The target, a helix-turn-helix transcriptional regulator from Caldilineaceae, presents a long helix lined with acidic and hydrophobic side chains, then an extended loop, a short hydrophobic helix and an acidic patch near its C-terminus. An 88-residue minibinder covers this surface with its N-terminal loop and three helices. All structures and binding outcomes here come from computation, not from experiments.

Target sequence: MVAEPEMLEDIRDYDDARQRLAAGEEVVPSQVVYAILDGENPLRVWREHRHLTQQELADRAGISKPYLSQLEAGKRTGTTDVLARLAETLNLTIDDIVR

Starting binder: SNVEIYIRPFFKALRYFEKRLKQAKKQGASEEELEELLDEFREEMEEVAEEVKKVKDFDEEEKKEVDRIKEAFIELAKEILKEILEEQ

Predicted starting complex, target first:
Amino acid sequence: MVAEPEMLEDIRDYDDARQRLAAGEEVVPSQVVYAILDGENPLRVWREHRHLTQQELADRAGISKPYLSQLEAGKRTGTTDVLARLAETLNLTIDDIVR
Amino acid sequence: SNVEIYIRPFFKALRYFEKRLKQAKKQGASEEELEELLDEFREEMEEVAEEVKKVKDFDEEEKKEVDRIKEAFIELAKEILKEILEEQ
């Protein structure tokens, strides 16, 4: 069976994460990990870890605070462009803030 | 109590495992074959946890916390497998 394109991307993402670990990738408190594993919204968890209010993050990403609030509550799905701007503002990737 | 962790390898491995399970189930994999994927994931988690412990000079309590996080990912992987096996 030929691997699906999305599976090949995931293999590269995992390999990249292992390499970045050796290169001193950002560490986070274990509380951040547990919050995400317990089902808290990753975007909210990372925003709070960066010590940003919703207003501050929304302003820097060029979106409204109500829209950010809806994204954090899971009431709306952000476009790739919006998610990319949010991730960039937080110094993360889109994969870090979804799901 | 707040151990600093390199988290992305754990999350990336879990996403890859979940996608492998769903693909294998879709292709007719047996329960035994799906359990083998879980065993591979456990081995990956052991490797990642050991790598994380080497990057910093952790004390023994911090190393235990890395192991607790590893176990949390393994438990979540078991729940994912259980859900896939219960689908009809």

Each candidate makes several binder substitutions at once in the incumbent, the best design so far, so explanations for any one substitution are inferences.

## Candidate 1

By the model's reckoning, R8I + K12Y + K19D binds far more weakly than the starting design, which remains the incumbent. No reliable pose emerges. In the binder's first helix, Arg8 originally forms salt bridges with target Glu25 and Asp96, Lys12 lies against target Tyr14, and Lys19 pairs with target Asp10. Removing three positive charges and adding a negative one probably suits this acidic surface poorly.

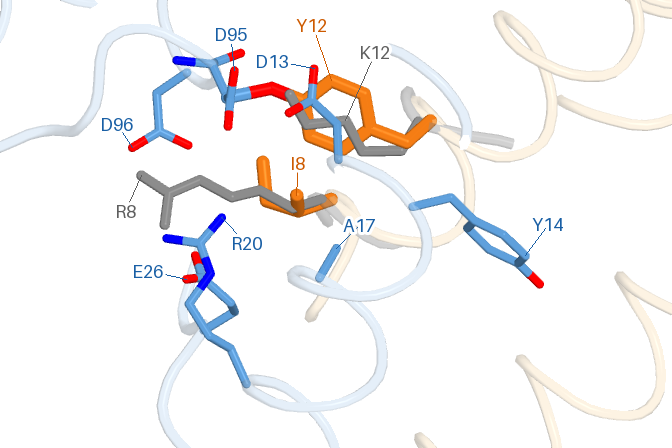
R8I and K12Y near target Tyr14, Arg20 and Asp96, with old side chains gray, new ones orange and target residues blue. Dashes in these pictures mark polar contacts in a single prediction; the text goes by what most predictions agree on, which may be fewer bonds.

## Candidate 2

For Y6L + Y16F + E44L, predicted binding is about unchanged, and the incumbent stays. Leu6 keeps target Leu21, Glu25 and Val27 but loses Gly24 and Glu26, while Phe16 keeps Asp10 but loses Met7 and Ile11. Leu44, in the second helix, packs against target Tyr14 as binder Lys12 and Ala13 leave it. Gains and losses may cancel.

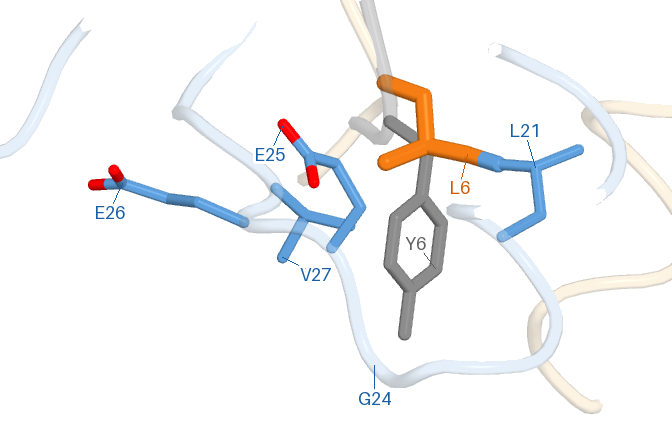
Y6L beside target Leu21 and Gly24 through Val27.

## Candidate 3

With V3Y + R8I + E51S in place, the binder is expected to bind far worse, and it is discarded. Its placement is uncertain. Val3 normally makes a backbone hydrogen bond with target Ser30, which tyrosine could also make. The likelier costs are Arg8's salt bridges and the one from Glu51 to target Arg18.

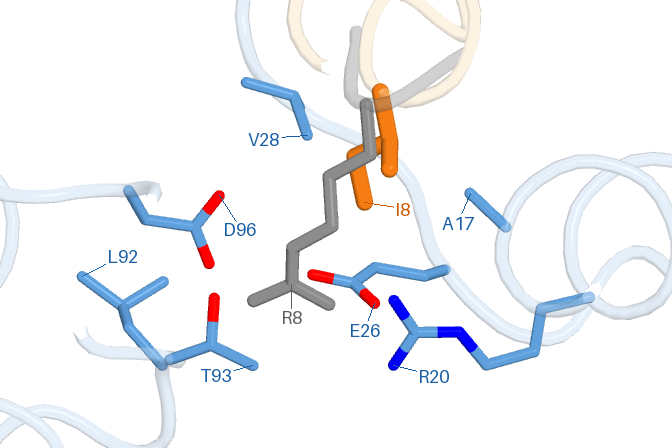
R8I near target Arg20, Glu26 and Asp96.

## Candidate 4

The model rates I5P + I7L + Y16R a far weaker binder and cannot place it confidently, so the incumbent stands. Binder Ile5 pairs its backbone with target Val28, and proline has no amide hydrogen to donate. Leucine also reshapes Ile7's fit against target Val28, Val33 and Trp46, while arginine replaces a ring resting on target Met7 and Ile11.

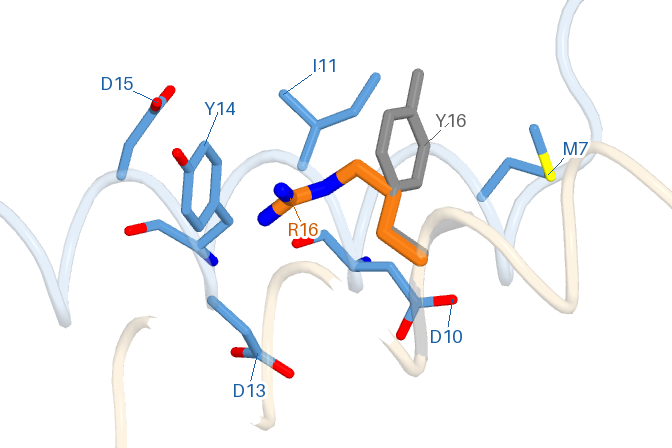
Y16R laid onto the earlier design's pose, near target Met7, Asp10 and Ile11.

## Candidate 5

Y6W + Q23H + E65K has much weaker predicted binding, with no dependable pose, and is dropped. Tryptophan may crowd the target loop where Tyr6 lies, and histidine alters Gln23's contact with target Glu4. In the third helix, lysine cannot accept a hydrogen bond from target Tyr34 as Glu65 can.

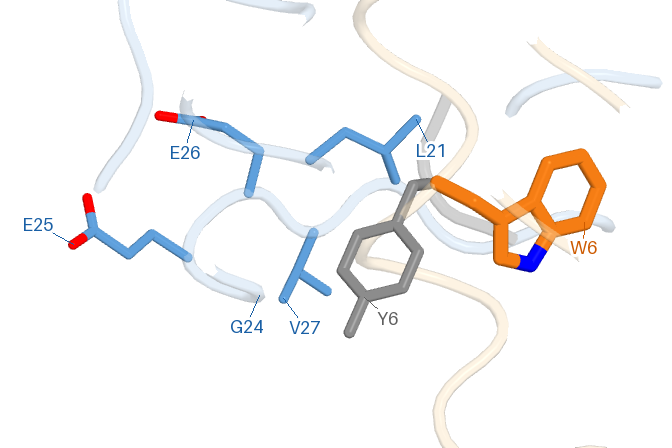
Y6W beside target Leu21 and Gly24 through Val27.

## Candidate 6

Given V3Q + A13I + Q27W, the binder is predicted to bind far worse and is set aside. No convincing complex is found. Val3 bonds to target Ser30 through its backbone, and Gln27 only grazes target Met1. Ala13 sits against target Tyr14, where branched isoleucine may not fit.

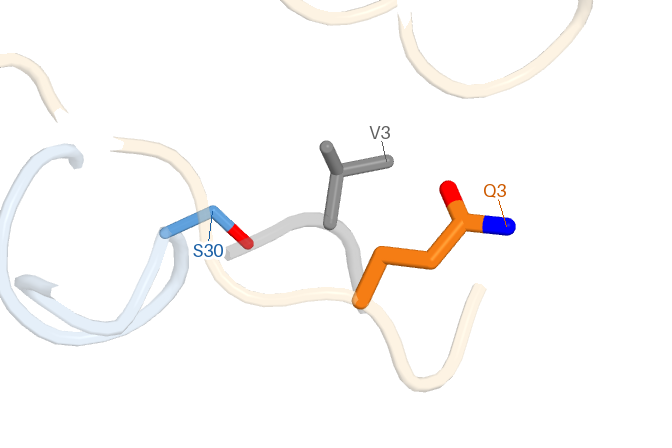
V3Q beside target Ser30.

## Candidate 7

As modelled, R8T + F11Y + E65H is a weaker binder than the incumbent and is not kept. The pose is unresolved. Threonine cannot replace Arg8's salt bridges, histidine changes the hydrogen-bond partner of target Tyr34, and Tyr11 brings a hydroxyl to Phe11's hydrophobic contact with target Ile36 and Leu37.

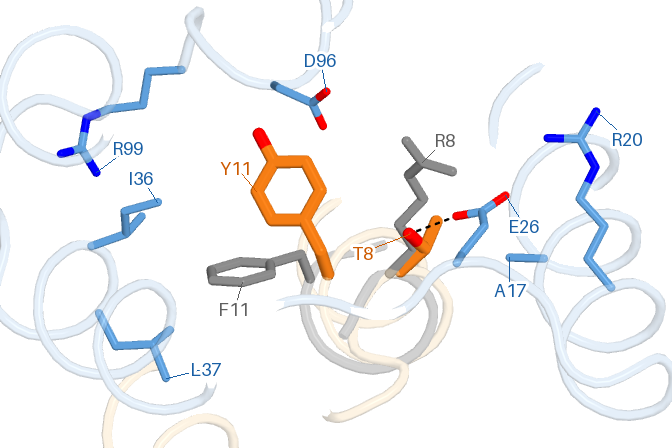
R8T and F11Y near target Ile36, Leu37 and Asp96.

## Candidate 8

The prediction for R8K + E65L + L76Y is greatly weakened binding without a trustworthy pose, so the incumbent remains. Lysine keeps Arg8's charge but lacks its reach and forked tip. Leu65 cannot hydrogen-bond to target Tyr34, and tyrosine adds bulk where Leu76 just brushes target Leu37.

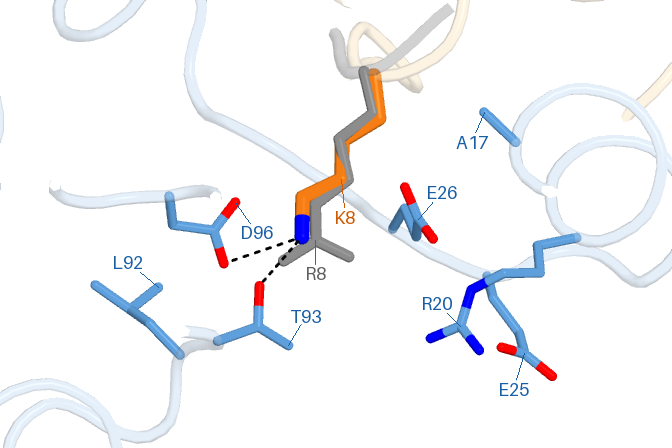
R8K near target Glu25, Glu26 and Asp96.

## Candidate 9

With K19R + Q23Y + E44M, the binder is expected to bind better, and it becomes the incumbent. Arg19 preserves the salt bridge to target Asp10 and extends onto Glu6 and Met7. Tyr23 keeps target Glu4 and adds Met7. Met44 settles against target Tyr14, which glutamate hardly reached. Together they plausibly cover more of the long helix without sacrificing charge pairing.

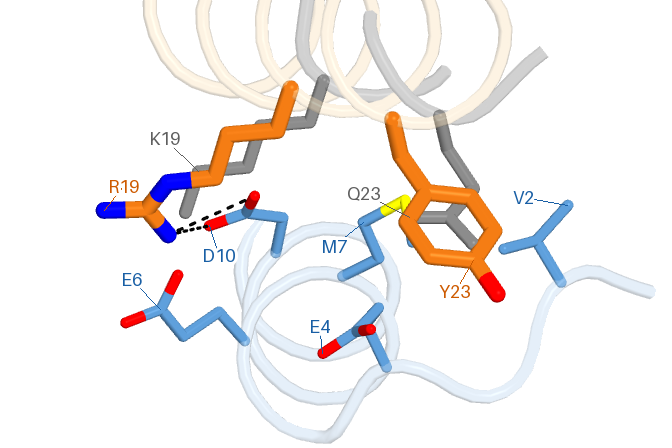
K19R and Q23Y beside target Glu4, Glu6, Met7 and Asp10.

## Candidate 10

The model finds Y6L + Y16L + E51K a far weaker binder, of uncertain pose, and it is discarded. Leu6 appeared in the neutral candidate 2, so suspicion falls on the others. Leu16 removes the ring covering target Met7, Asp10 and Ile11, and Lys51 puts a positive charge where glutamate pairs with target Arg18.

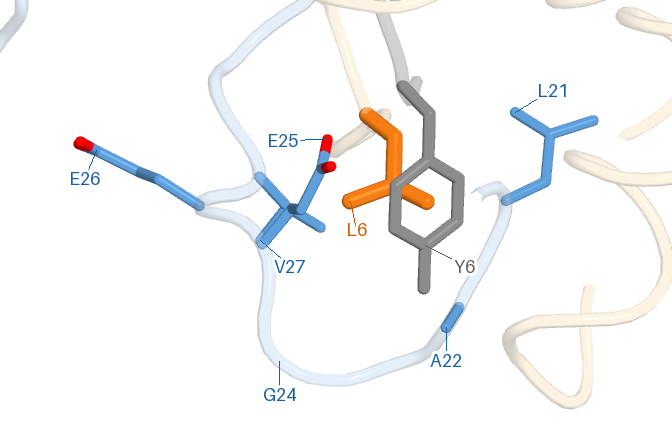
Y6L near target Leu21, Glu25 and Val27.

## Candidate 11

Predicted binding weakens with R19K + Y23F + F73L, and the incumbent holds. Lys19 forms salt bridges with target Glu6 and Asp10, and Phe23 adds target Met1. However, binder positions 16, 19 and 20 all lose target Met7, and Leu73 keeps target Leu37 but not Val33. The lost hydrophobic packing may outweigh the gains.

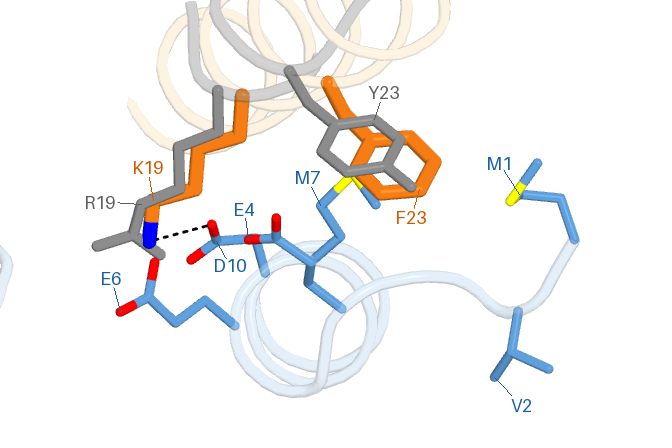
R19K and Y23F near target Met1, Glu4, Glu6, Met7 and Asp10.

## Candidate 12

Carrying E47D + V55L + F73L, the binder is predicted to bind far worse and is dropped. The shorter Asp47 loses the salt bridge to target Arg18. Leu73 again misses target Val33, and binder Phe11 loses target Leu37. Leu55 adds target Ala22 to its Leu21 contact, apparently too little to compensate.

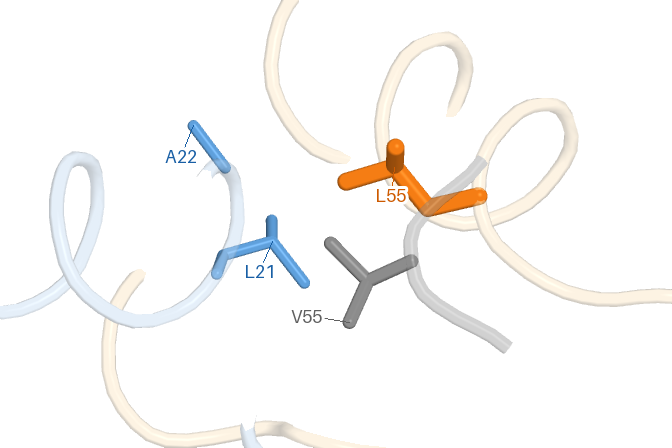
V55L beside target Leu21 and Ala22.

## Candidate 13

By the model's estimate, I5M + Y6P + V55N is a far stronger binder, and it takes over as incumbent. Met5 retains the backbone bond to target Val28 and trades Val33 for Ser30. Pro6 touches target Leu21, Glu25 and Val27, while binder Asn2, Glu4 and Ile7 gain packing nearby. Asn55 gives up target Leu21, and Glu51 loses its salt bridge. The contacts hardly explain so large a gain, though proline may stiffen the loop in its bound shape.

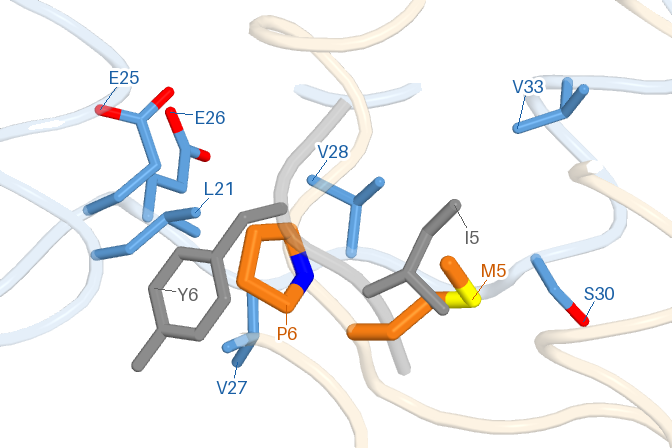
Y6P and I5M along target Leu21, Glu25 through Val28, and Ser30.

## Candidate 14

For P9A + F58Y + I69V, predicted binding improves, making this the incumbent. Ala9 keeps only target Ala17, Val69 keeps only target Tyr34, and position 58 has no steady contact before or after. Binder Ile7 gains a backbone hydrogen bond to target Glu25, and Glu51 regains its bridge to target Arg18, although Val3's bond to Ser30 fades. The smaller side chains may let the binder settle differently.

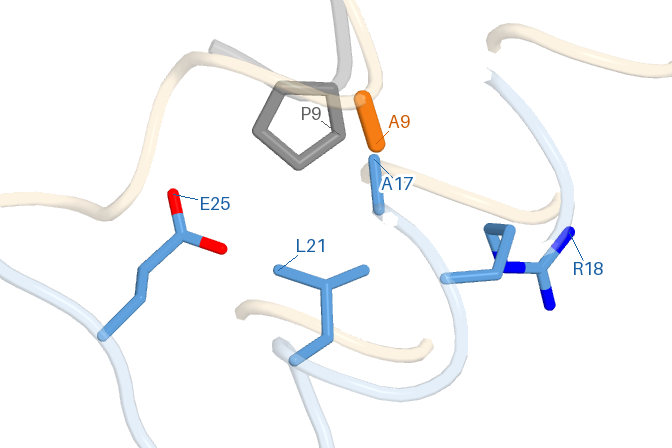
P9A near target Ala17, Arg18, Leu21 and Glu25.

## Candidate 15

With A13R + Y23L + E47M, the binder is expected to bind far worse and is not kept. Arg13 still touches target Tyr14 but places a positive charge near target Arg18, just as Met47 abandons its salt bridge there. Leu23 loses target Met7 and only skims Glu4. Both charge pairing and packing appear to suffer.

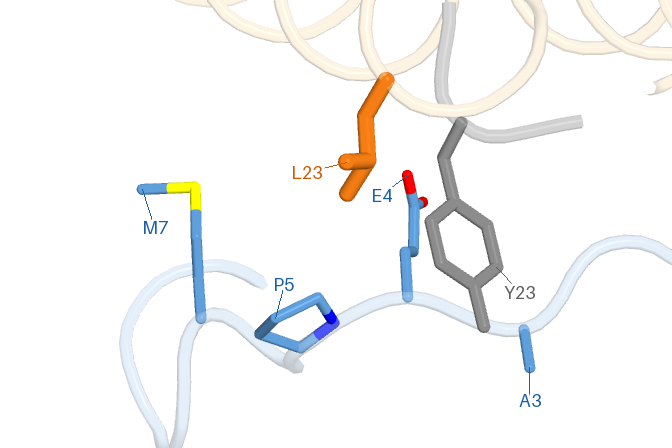
Y23L near target Glu4 and Met7.

## Candidate 16

The model judges E4D + I7M + F11Y a far weaker binder, so the incumbent stays. Asp4 keeps target Val27 but loses Val28 and Pro29, while Met7 adds target Ile36. Tyr11 hydrogen-bonds to the backbone of target Val98, but Phe11's packing on Val33, Ile36 and Leu37 is gone. That polar bond is probably a poor trade for hydrophobic burial.

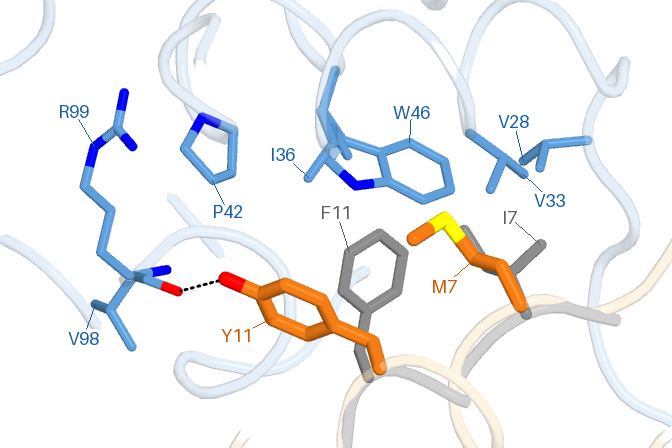
I7M and F11Y near target Val28, Val33, Ile36 and Val98.

## Candidate 17

R8E + K56R + F73V greatly weakens predicted binding and is discarded. Glu8 finds a salt bridge with target Arg20, but loses Asp96 and sits near the like-charged Glu25. Arg56 nearly leaves target Val27, and Val73 loses target Val33. The new salt bridge seems insufficient to offset these costs.

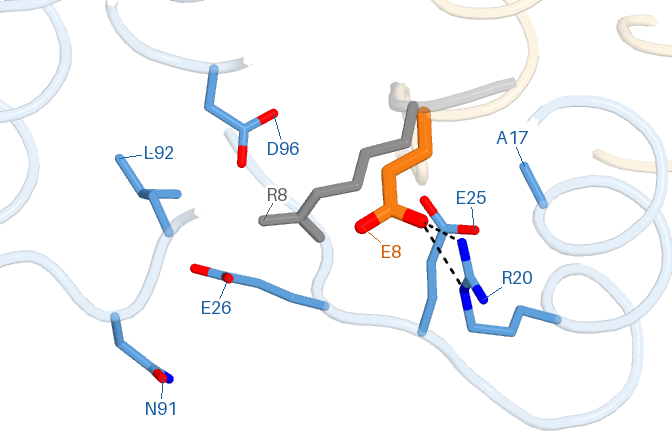
R8E among target Arg20, Glu25 and Asp96.

## Candidate 18

Given M5Q + R8H + K56M, the binder is predicted to bind far worse, and the incumbent stands. Gln5 keeps the backbone pairing and adds a hydrogen bond to target Ser30. His8 rests against target Trp46, giving up the bonds to Glu25 and Asp96, and Met56 leaves target Val27. Binder Ser1 and Asn2 also lose contacts, suggesting a looser loop.

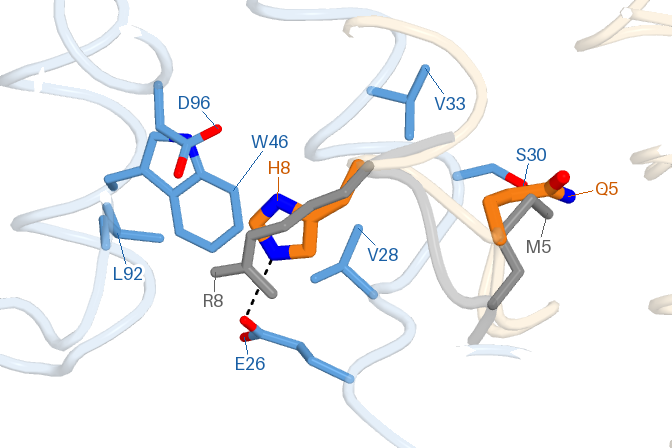
M5Q and R8H near target Val28, Ser30, Trp46 and Asp96.

## Candidate 19

As computed, M5V + F11E + A13M is a far weaker binder with no credible pose, and it is dropped. Valine could keep Met5's backbone bond to target Val28. More plausibly, Glu11 pays for bringing a charge to target Val33, Ile36 and Leu37, or Met13 crowds target Tyr14.

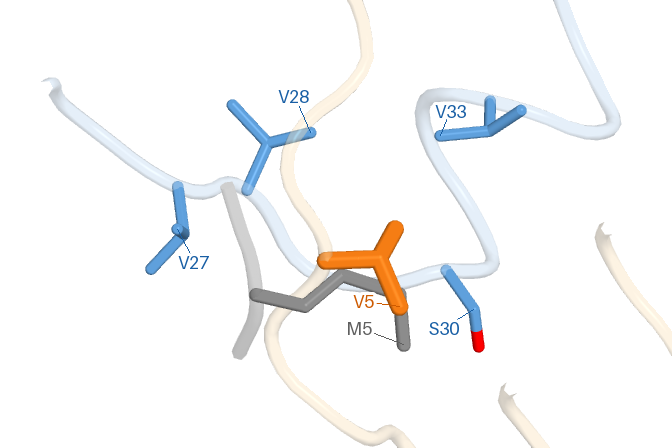
M5V near target Val27, Val28, Ser30 and Val33.

## The final design

Candidate 14 is the best overall, carrying I5M + Y6P + P9A + K19R + Q23Y + E44M + V55N + F58Y + I69V. It is predicted to bind far better than the starting design, with a confidently modelled interface.

Final binder: SNVEMPIRAFFKALRYFERRLKYAKKQGASEEELEELLDEFREMMEEVAEEVKKNKDYDEEEKKEVDRVKEAFIELAKEILKEILEEQ

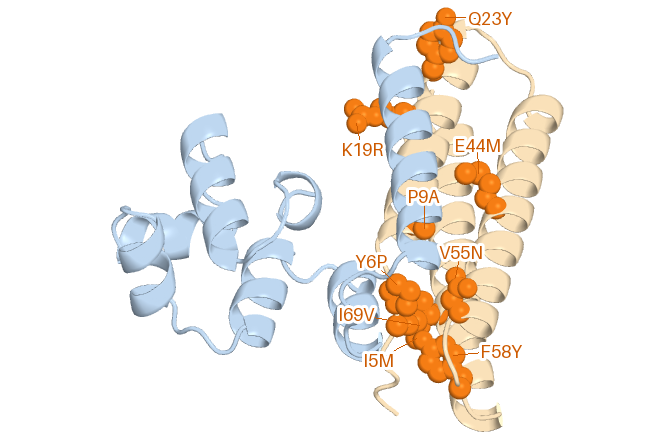
The final complex, with the target pale blue, the binder pale orange and side chains that differ from the start as orange spheres.

## What this target wants

The predictions favor a binder loop that pairs its backbone with target Glu25, Val28 and Ser30. Proline fits at binder position 6 but looks risky at position 5, whose backbone bonds to the target. Ile7, Phe11 and Phe73 cover the target's hydrophobic patch of Val28, Val33, Ile36 and Leu37. Every candidate making position 11 more polar or position 73 smaller fares worse.

Along the target's long helix, the predictions favor aromatic rings at binder positions 16 and 23 around Met7, with a small Ala13 and a hydrophobic Met44 against Tyr14.

Charges are best matched locally: binder Arg8 to target Asp96, Lys12 and Arg15 to Asp95, Arg19 to Glu6 and Asp10, and Glu47 and Glu51 to Arg18. Binder Glu65 supplies a hydrogen bond to target Tyr34. No substitution was tested alone, but the predictions argue against replacing Arg8 or Glu65, enlarging Ala13, and shortening, neutralizing or reversing the acidic side chains that face target Arg18.